Variants of a minibinder against an Rrf2 family regulator

The target is an Rrf2 family transcriptional regulator from Actinomycetes.

Target sequence: MYISAKADYATRALLELARHPDRPLTCEAVASSQEIPFRFLKSVVNELRKAGLVRSQRGCEGGYWLGRAAADITLLDVVRAVDGDLITLRGAPLAGLDYPGPAAGLPDVWRRIEADTAAVLAGVDLASLLPAPAVGRGAA

Starting binder sequence: SSEEAQDEKDRKDMKALIRLLKDQIRNGGIMAPSEFAVIERELLWLEKIVKETNASEENKALSKQMRVLFNQLKVAFEAHQREIAAAQ

Computed backbone of the complex, before any changes:
């Protein structure tokens, strides 16, 4: 099992957006802050937009916002948005896997590991990962 | 200066791409063809910048490193694509 570069970058980008839910960020700003290749991040953000996890102004190189509240976005949502299947075996999904003879019990082990991993990821939302907001010094 | 600021931005982007290339090589080149294409376009764009501007010696070195890593990734990516095709 392995966290993809897409899932890692997607999560870090969403956390940047979640930190300032009322202010848009550009892909350039996020790529600079998180040290992500700019054009790769643009591709990832487009997948997140299609999944409803970010939104943007129509026809604009402007900013992106979080598509829904940070507390309503789980790590499972993010991984599925950019990778789909959580675990694959030799490029294939675990659904429908069936082995003959003494190996017949093995696919259920793989599917259980996938389900347990999904449960862990579903239990973590973006809001829970954010550092506590800094109280503005002298601003407040 | 403006030239130094742009050189630094390009350096950050090149370093980020090198990290991604190393990670994808470690992962055996397993990625979608469309994602491989995006990586290739970023490489070509950054190589063009280095070739056509007064890039720093550090950026010239990073460009060469990116090319070496990309060639390694391409071999792994194409091998994986052949594996997928053979399994179908």
């Amino acid at each position: 099992m392995y966290i993809s570069a897409k899932a890692d970058y997607a999560t870090r980008a969403l956390l940047e957006l979640a930190r300032h839910p009322d202010r848009p960020l550009t892909c350039e700003a996020v790529a600079s802050s998180q040290e992500i290749p700019f054009r790769f991040l643009k591709s990832v953000v487009n997948e997140l937009r299609k999944a409803g996890l970010v939104r943007s102004q129509r026809g604009c190189e402007g900013g992106y916002w979080l598509g829904r509240a940070a507390a309503d976005i789980t790590l499972l949502d993010v991984v599925r948005a950019v990778d789909g299947d959580l675990i694959t075996l030799r490029g294939a999904p675990l659904a429908g896997l069936d082995y003959p003879g003494p190996a017949a019990g093995l696919p259920d082990v793989w599917r259980r590991i996938e389900a347990d991993t999904a449960a862990v990821l579903a239990g973590v939302d973006l809001a829970s990962l954010l550092p506590a907001p800094a109280v503005g010094r002298g601003a407040a | 200066s403006s030239e130094e600021a742009q050189d630094e931005k390009d350096r950050k982007d090149m370093k980020a791409l090198i990290r991604l290339l190393k990670d994808q090589i470690r992962n055996g080149g397993i990625m979608a063809p469309s994602e491989f294409a995006v990586i290739e376009r970023e490489l070509l764009w950054l190589e063009k910048i280095v070739k056509e501007t007064n890039a720093s010696e550090e950026n010239k070195a990073l460009s060469k490193q990116m090319r070496v890593l990309f060639n390694q990734l391409k071999v792994a990516f194409e091998a994986h694509q052949r594996e997928i095709a053979a399994a179908q």

Every structure here is a computed model of target and binder together, and every outcome is a prediction drawn from those models.

With the starting binder as the template, what does the replacement p.Arg19Glu do? The modelled interaction stays about the same. Arg19, in the binder's first helix, forms a salt bridge with target Glu35 and a hydrogen bond to its backbone, while Glu19 finds no lasting partner. Binder Asp13 also loses its bond to the backbone of target Phe38, and binder Asp23 takes over from Asn27 in bonding to target Tyr2. These shifts do not clearly explain the even result. The template stands.

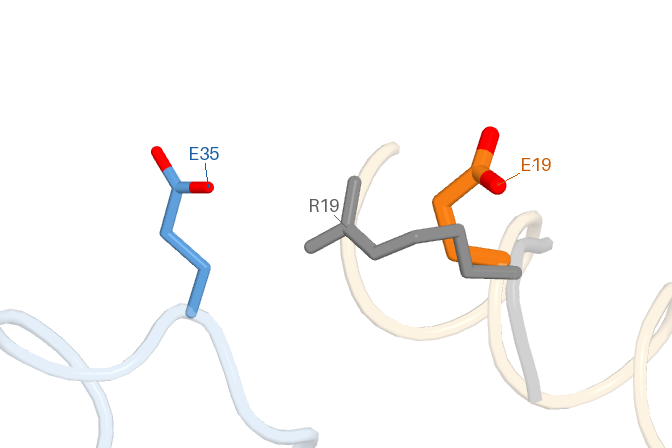
The p.Arg19Glu site with target Glu35, showing the old side chain in gray, the new one in orange and the target in blue. The close-ups each come from a single predicted structure, whose polar contacts are dashed; only those that persist from model to model count as bonds in the text.

How does p.Leu20Arg, one position along, fare? It is expected to hurt. Leu20 rests against target Tyr9, Pro37 and Phe40, and the mutant cannot be placed reliably on the target. A charged side chain probably suits these largely nonpolar rings poorly, and leucine stays.

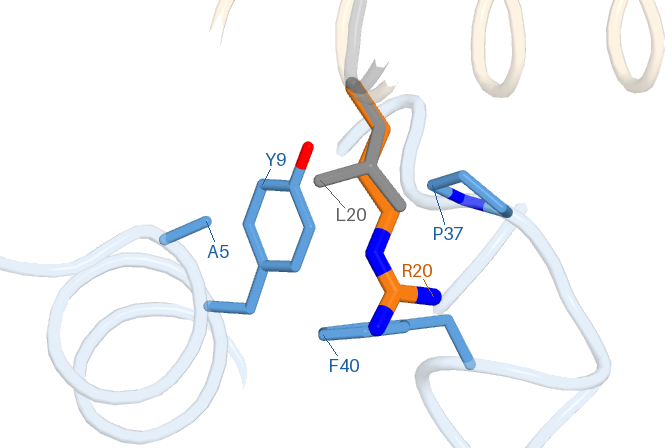
The p.Leu20Arg mutant laid onto the template's pose, with target Ala5, Tyr9, Pro37 and Phe40.

What follows from p.Asn27Tyr, later in the first helix? Predicted binding hardly moves. Asn27 lies against target Tyr2 and hydrogen-bonds to it, whereas Tyr27 makes no consistent contact, which suggests that this pairing contributes little. The replacement is dropped.

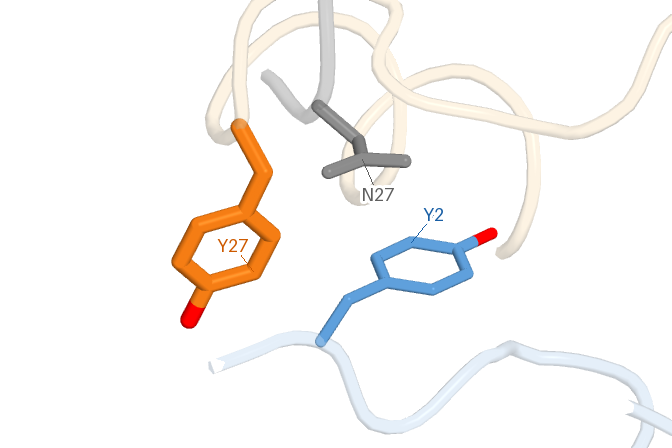
The p.Asn27Tyr site with target Tyr2.

In the second helix, what is the effect of p.Glu35Thr? The modelled interaction gets stronger, and this mutant becomes the template. Binder Glu35 forms a salt bridge with target Lys6, while Thr35 instead sits against target Phe40. Covering an aromatic ring with a short, partly nonpolar side chain may be worth more than a charge pair that competes with water.

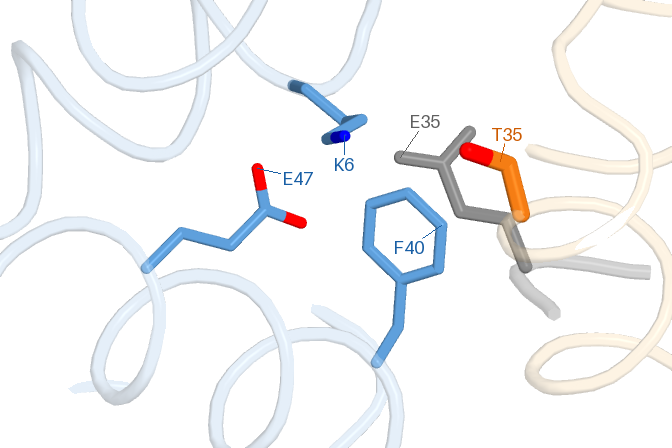
The binder's p.Glu35Thr with target Lys6, Phe40 and Glu47.

What happens with p.Lys9His + p.Ala16Lys + p.Gln24Phe + p.Glu42Gln? The set is expected to hurt badly and is discarded. In the template, Lys9 pairs with target Glu28, Ala16 fits against target Ile36 and Pro37, and Gln24 grazes the target. Binder Glu42 hydrogen-bonds to the backbone of target Phe38, Arg39 and Phe40. The mutant has no dependable bound arrangement. Crowding at 16 or lost charge at 42 could be responsible, but neither is tested alone.

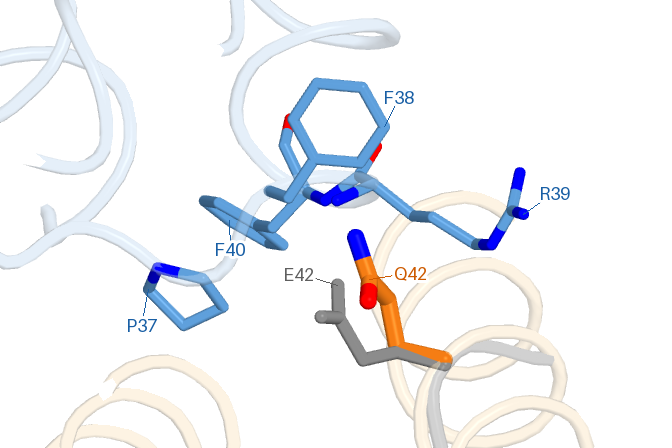
The p.Glu42Gln replacement laid onto the template's pose, with target Pro37 through Phe40.

How does the charge reversal p.Arg41Asp turn out? It is expected to help, and it joins the template. Arg41, in the second helix, has no stable target contact, but Asp41 makes a salt bridge with target Arg39. A likely repulsion between positive charges gives way to an attraction.

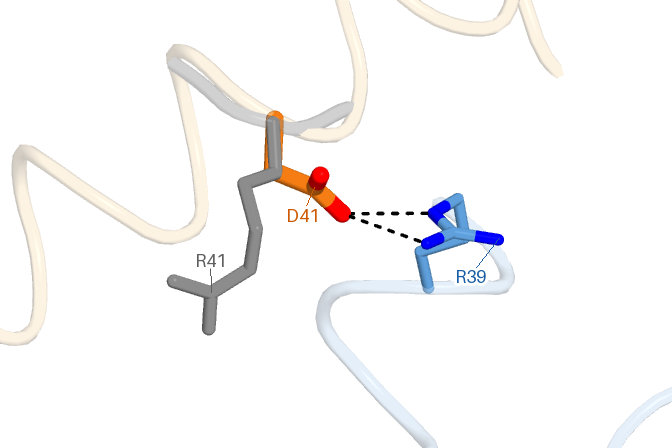
The p.Arg41Asp site with target Arg39.

What does p.Arg19Glu do now that the template carries Thr35 and Asp41? This time the modelled interaction gets weaker, so Arg19 remains. The salt bridge and backbone bond to target Glu35 vanish again, and the two acids may repel. The contacts do not show why the cost appears only now, but a replacement's effect can evidently depend on the rest of the binder.

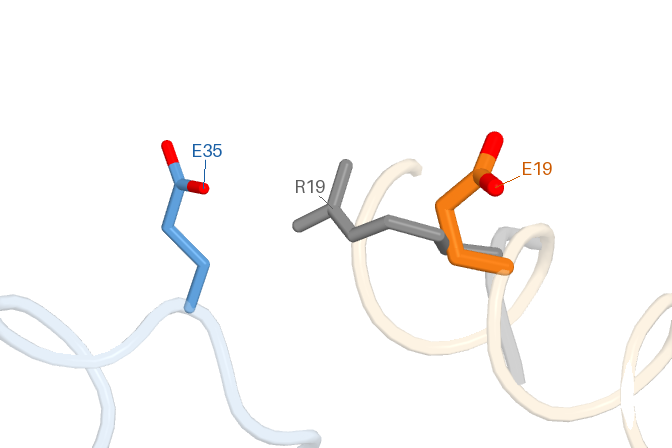
The p.Arg19Glu site in this template, with target Glu35.

What comes of p.Lys9Arg + p.Lys12Arg + p.Asn27Asp + p.Ala87Ser? Together they make little predicted difference, and none is kept. Asp27 preserves the hydrogen bond and packing with target Tyr2, and either residue at 12 only brushes target Ser32. Arg9 loosens the contact with target Glu28, as Ser87 in the third helix does with target Arg90, so these contacts may be peripheral.

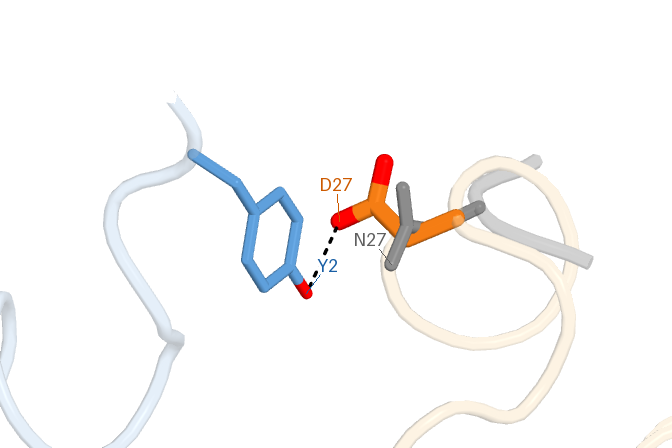
The p.Asn27Asp site with target Tyr2.

Back in the first helix, how does p.Gln24Glu compare? It strengthens the modelled interaction and is carried forward. Gln24 skims target Tyr2 and Ala5, and Glu24 skims only Ala5, so direct contacts do not account for the gain. A longer-range effect of the negative charge is possible.

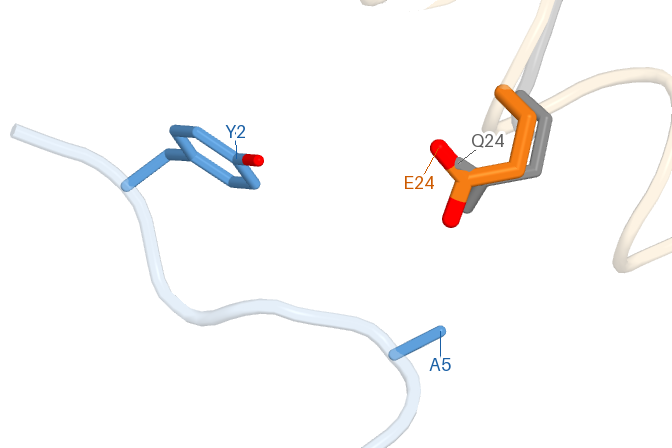
The p.Gln24Glu site with target Tyr2 and Ala5.

What does p.Lys9His do on its own? It is expected neither to help nor to hurt, and the template keeps Lys9. The salt bridge from the first helix to target Glu28 disappears with nothing in its place, suggesting that it adds little.

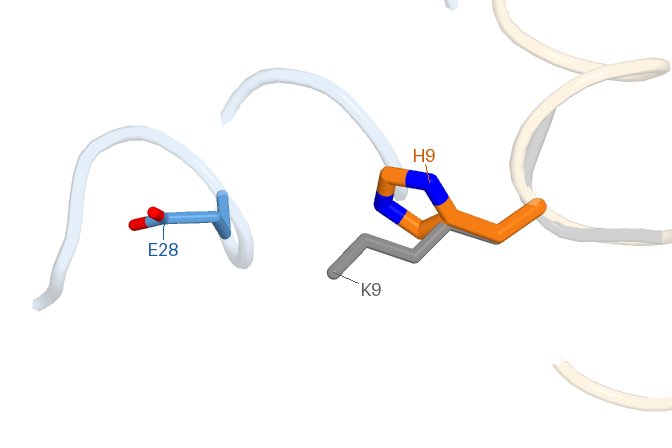
The p.Lys9His site with target Glu28.

And p.Ile39Trp, in the second helix? The modelled interaction gets much weaker. Binder Ile39 nestles against target Phe40, and with tryptophan no trustworthy binding position emerges. The bulky indole probably cannot fit the space, and isoleucine is retained.

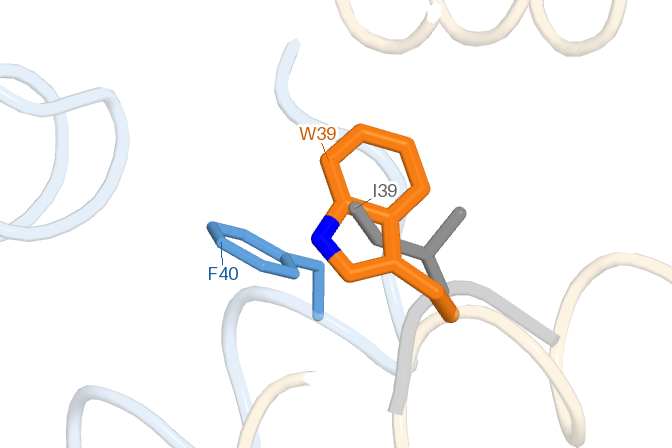
The p.Ile39Trp site with target Phe40.

What is the result of p.Asp13Asn + p.Ile30Leu + p.Val38Leu + p.Gln65Glu? The combination is expected to help and becomes the template. Asn13 keeps the hydrogen bond to the backbone of target Phe38, and Leu38, like valine, lies against target Phe40 and Ser43. Leu30, in a loop, now just reaches target Tyr2, while position 65 in the third helix still has no lasting contact. Binder Ala16 gains packing against target Glu35. A closer overall fit is plausible, but no single replacement can take the credit.

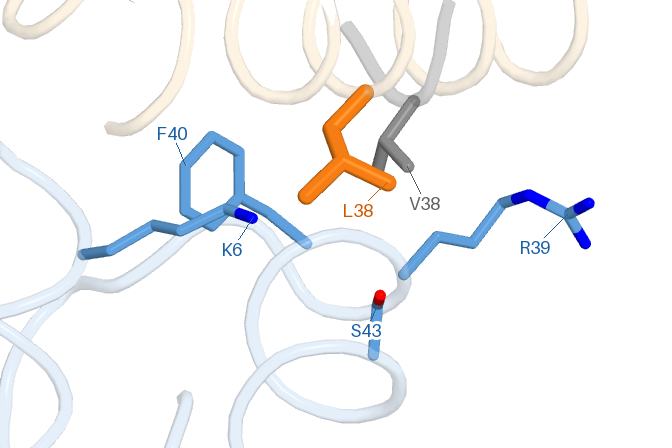
The p.Val38Leu site with target Lys6, Arg39, Phe40 and Ser43.

How does the binder respond to p.Lys9Tyr + p.Ala16Arg + p.Glu24Asp + p.Leu38Glu? Its modelled interaction becomes far weaker, and the template is unchanged. The mutant's placement is uncertain, leaving only the old contacts as clues. Arginine may crowd the spot where Ala16 meets target Glu35, Ile36 and Pro37, and Glu38 would put a charge beside target Phe40. These effects cannot be separated from the changes at 9 and 24.

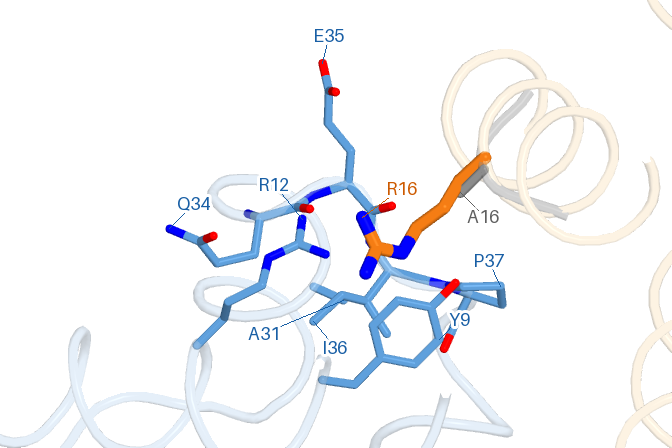
The p.Ala16Arg replacement laid onto the template's pose, with target residues including Tyr9, Glu35, Ile36 and Pro37.

What about p.Leu20Ile, an exchange of isomers? It is expected to hurt greatly and is not adopted. Leu20 presses against target Tyr9 and Phe40, whereas the mutant yields no convincing complex. Isoleucine is similarly hydrophobic but branches nearer the backbone, so this site appears to depend on shape as well as on nonpolar character.

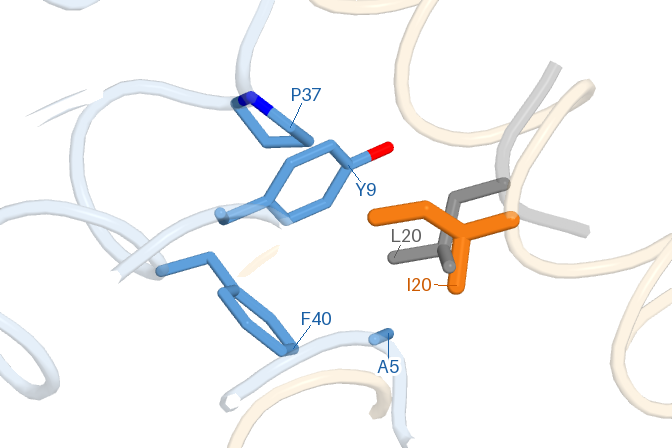
The p.Leu20Ile site with target Ala5, Tyr9, Pro37 and Phe40.

Where does p.Ala16Gly + p.Leu20Tyr + p.Leu38Met + p.Glu42Asp lead? To a much weaker modelled interaction, so the template stands. Each of these positions touches the target in the template, and the mutant has no well-defined binding mode. Glycine may destabilize the helix, tyrosine may overfill the leucine site, and the shorter Asp42 may fall short of the backbone of target Phe38 through Phe40. The share of each, and of Met38, is unknown.

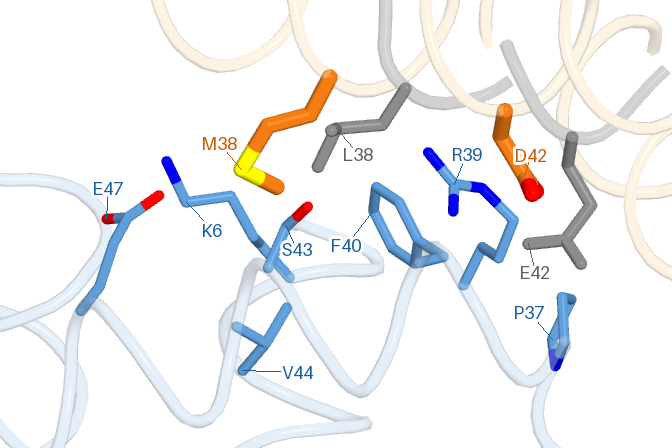
The p.Glu42Asp + p.Leu38Met sites with target residues including Pro37, Arg39, Phe40 and Ser43.

How does p.Leu20Gly + p.Leu30Ile + p.Ile39Val + p.Glu42Trp fare? This set is expected to hurt severely and is left behind. No reliable complex results, so the reasons are inferred and cannot be ranked. Gly20 and Val39 would remove packing around target Phe40, and Trp42 lacks the carboxylate that accepts hydrogen bonds from the target backbone. Leu30 has only a glancing contact with target Tyr2 to lose.

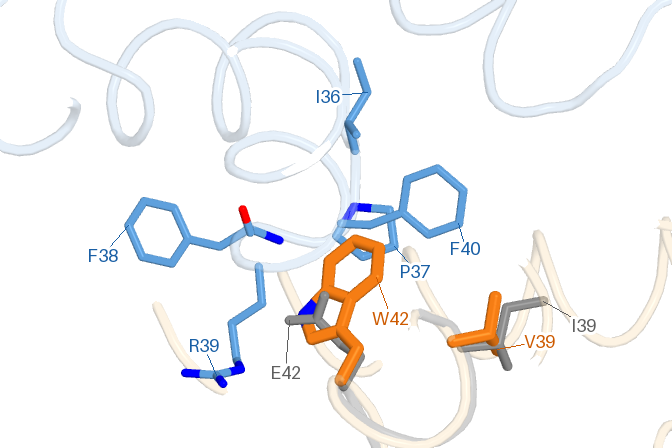
The p.Glu42Trp + p.Ile39Val replacements laid onto the template's pose, with target Ile36 through Phe40.

What does p.Glu24Pro do? The modelled interaction weakens sharply, and Glu24 stays. The faint contact with target Ala5 is lost, and so is the bond from binder Glu42 to the backbone of target Phe38. Proline cannot donate a helical hydrogen bond, so it may distort the first helix and disturb the interface at a distance.

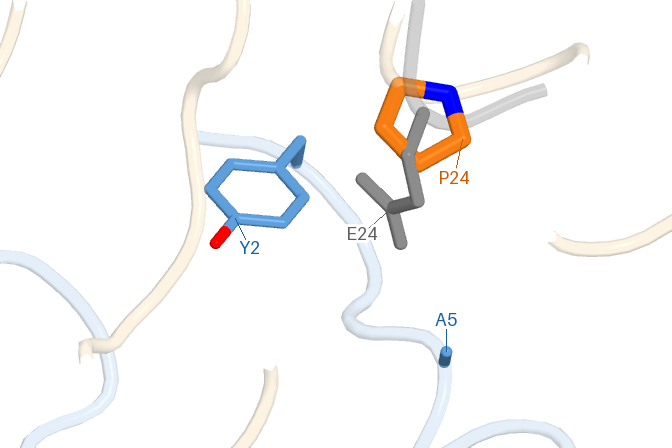
The p.Glu24Pro site with target Tyr2 and Ala5.

The best design overall carries p.Asp13Asn + p.Gln24Glu + p.Ile30Leu + p.Glu35Thr + p.Val38Leu + p.Arg41Asp + p.Gln65Glu. Its modelled interaction is far stronger than the starting binder's, and its interface is predicted with confidence.

Final binder sequence: SSEEAQDEKDRKNMKALIRLLKDEIRNGGLMAPSTFALIEDELLWLEKIVKETNASEENKALSKEMRVLFNQLKVAFEAHQREIAAAQ

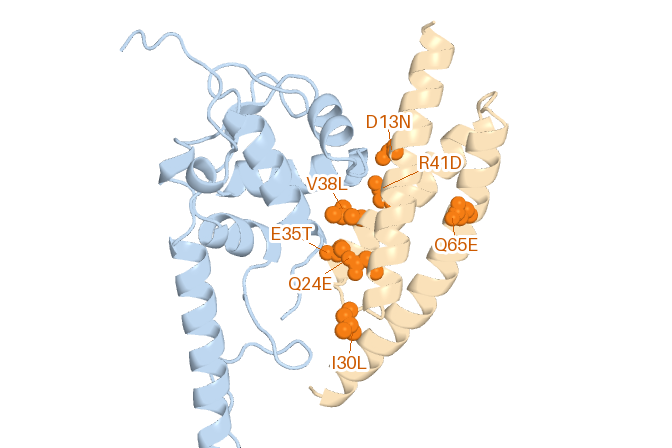
The whole final complex, with the target in pale blue, the binder in pale orange and the side chains that differ from the start as orange spheres.

The predictions favor a binder that closely covers target Tyr9, Pro37 and Phe40. That means leucine at binder position 20, supported by Leu17, Thr35, Leu38 and Ile39, and probably a small residue such as alanine at 16. Around this patch they favor Asp41 opposite target Arg39, Arg19 opposite target Glu35, and glutamate at 24. Binder Glu42 and Asn13 bond to the target backbone, although neither is tested alone, while positions 9 and 27 appear more forgiving. The predictions argue against arginine or even isoleucine at 20, tryptophan at 39, proline at 24, and charges at 19 or 41 that match those of the target residues they face.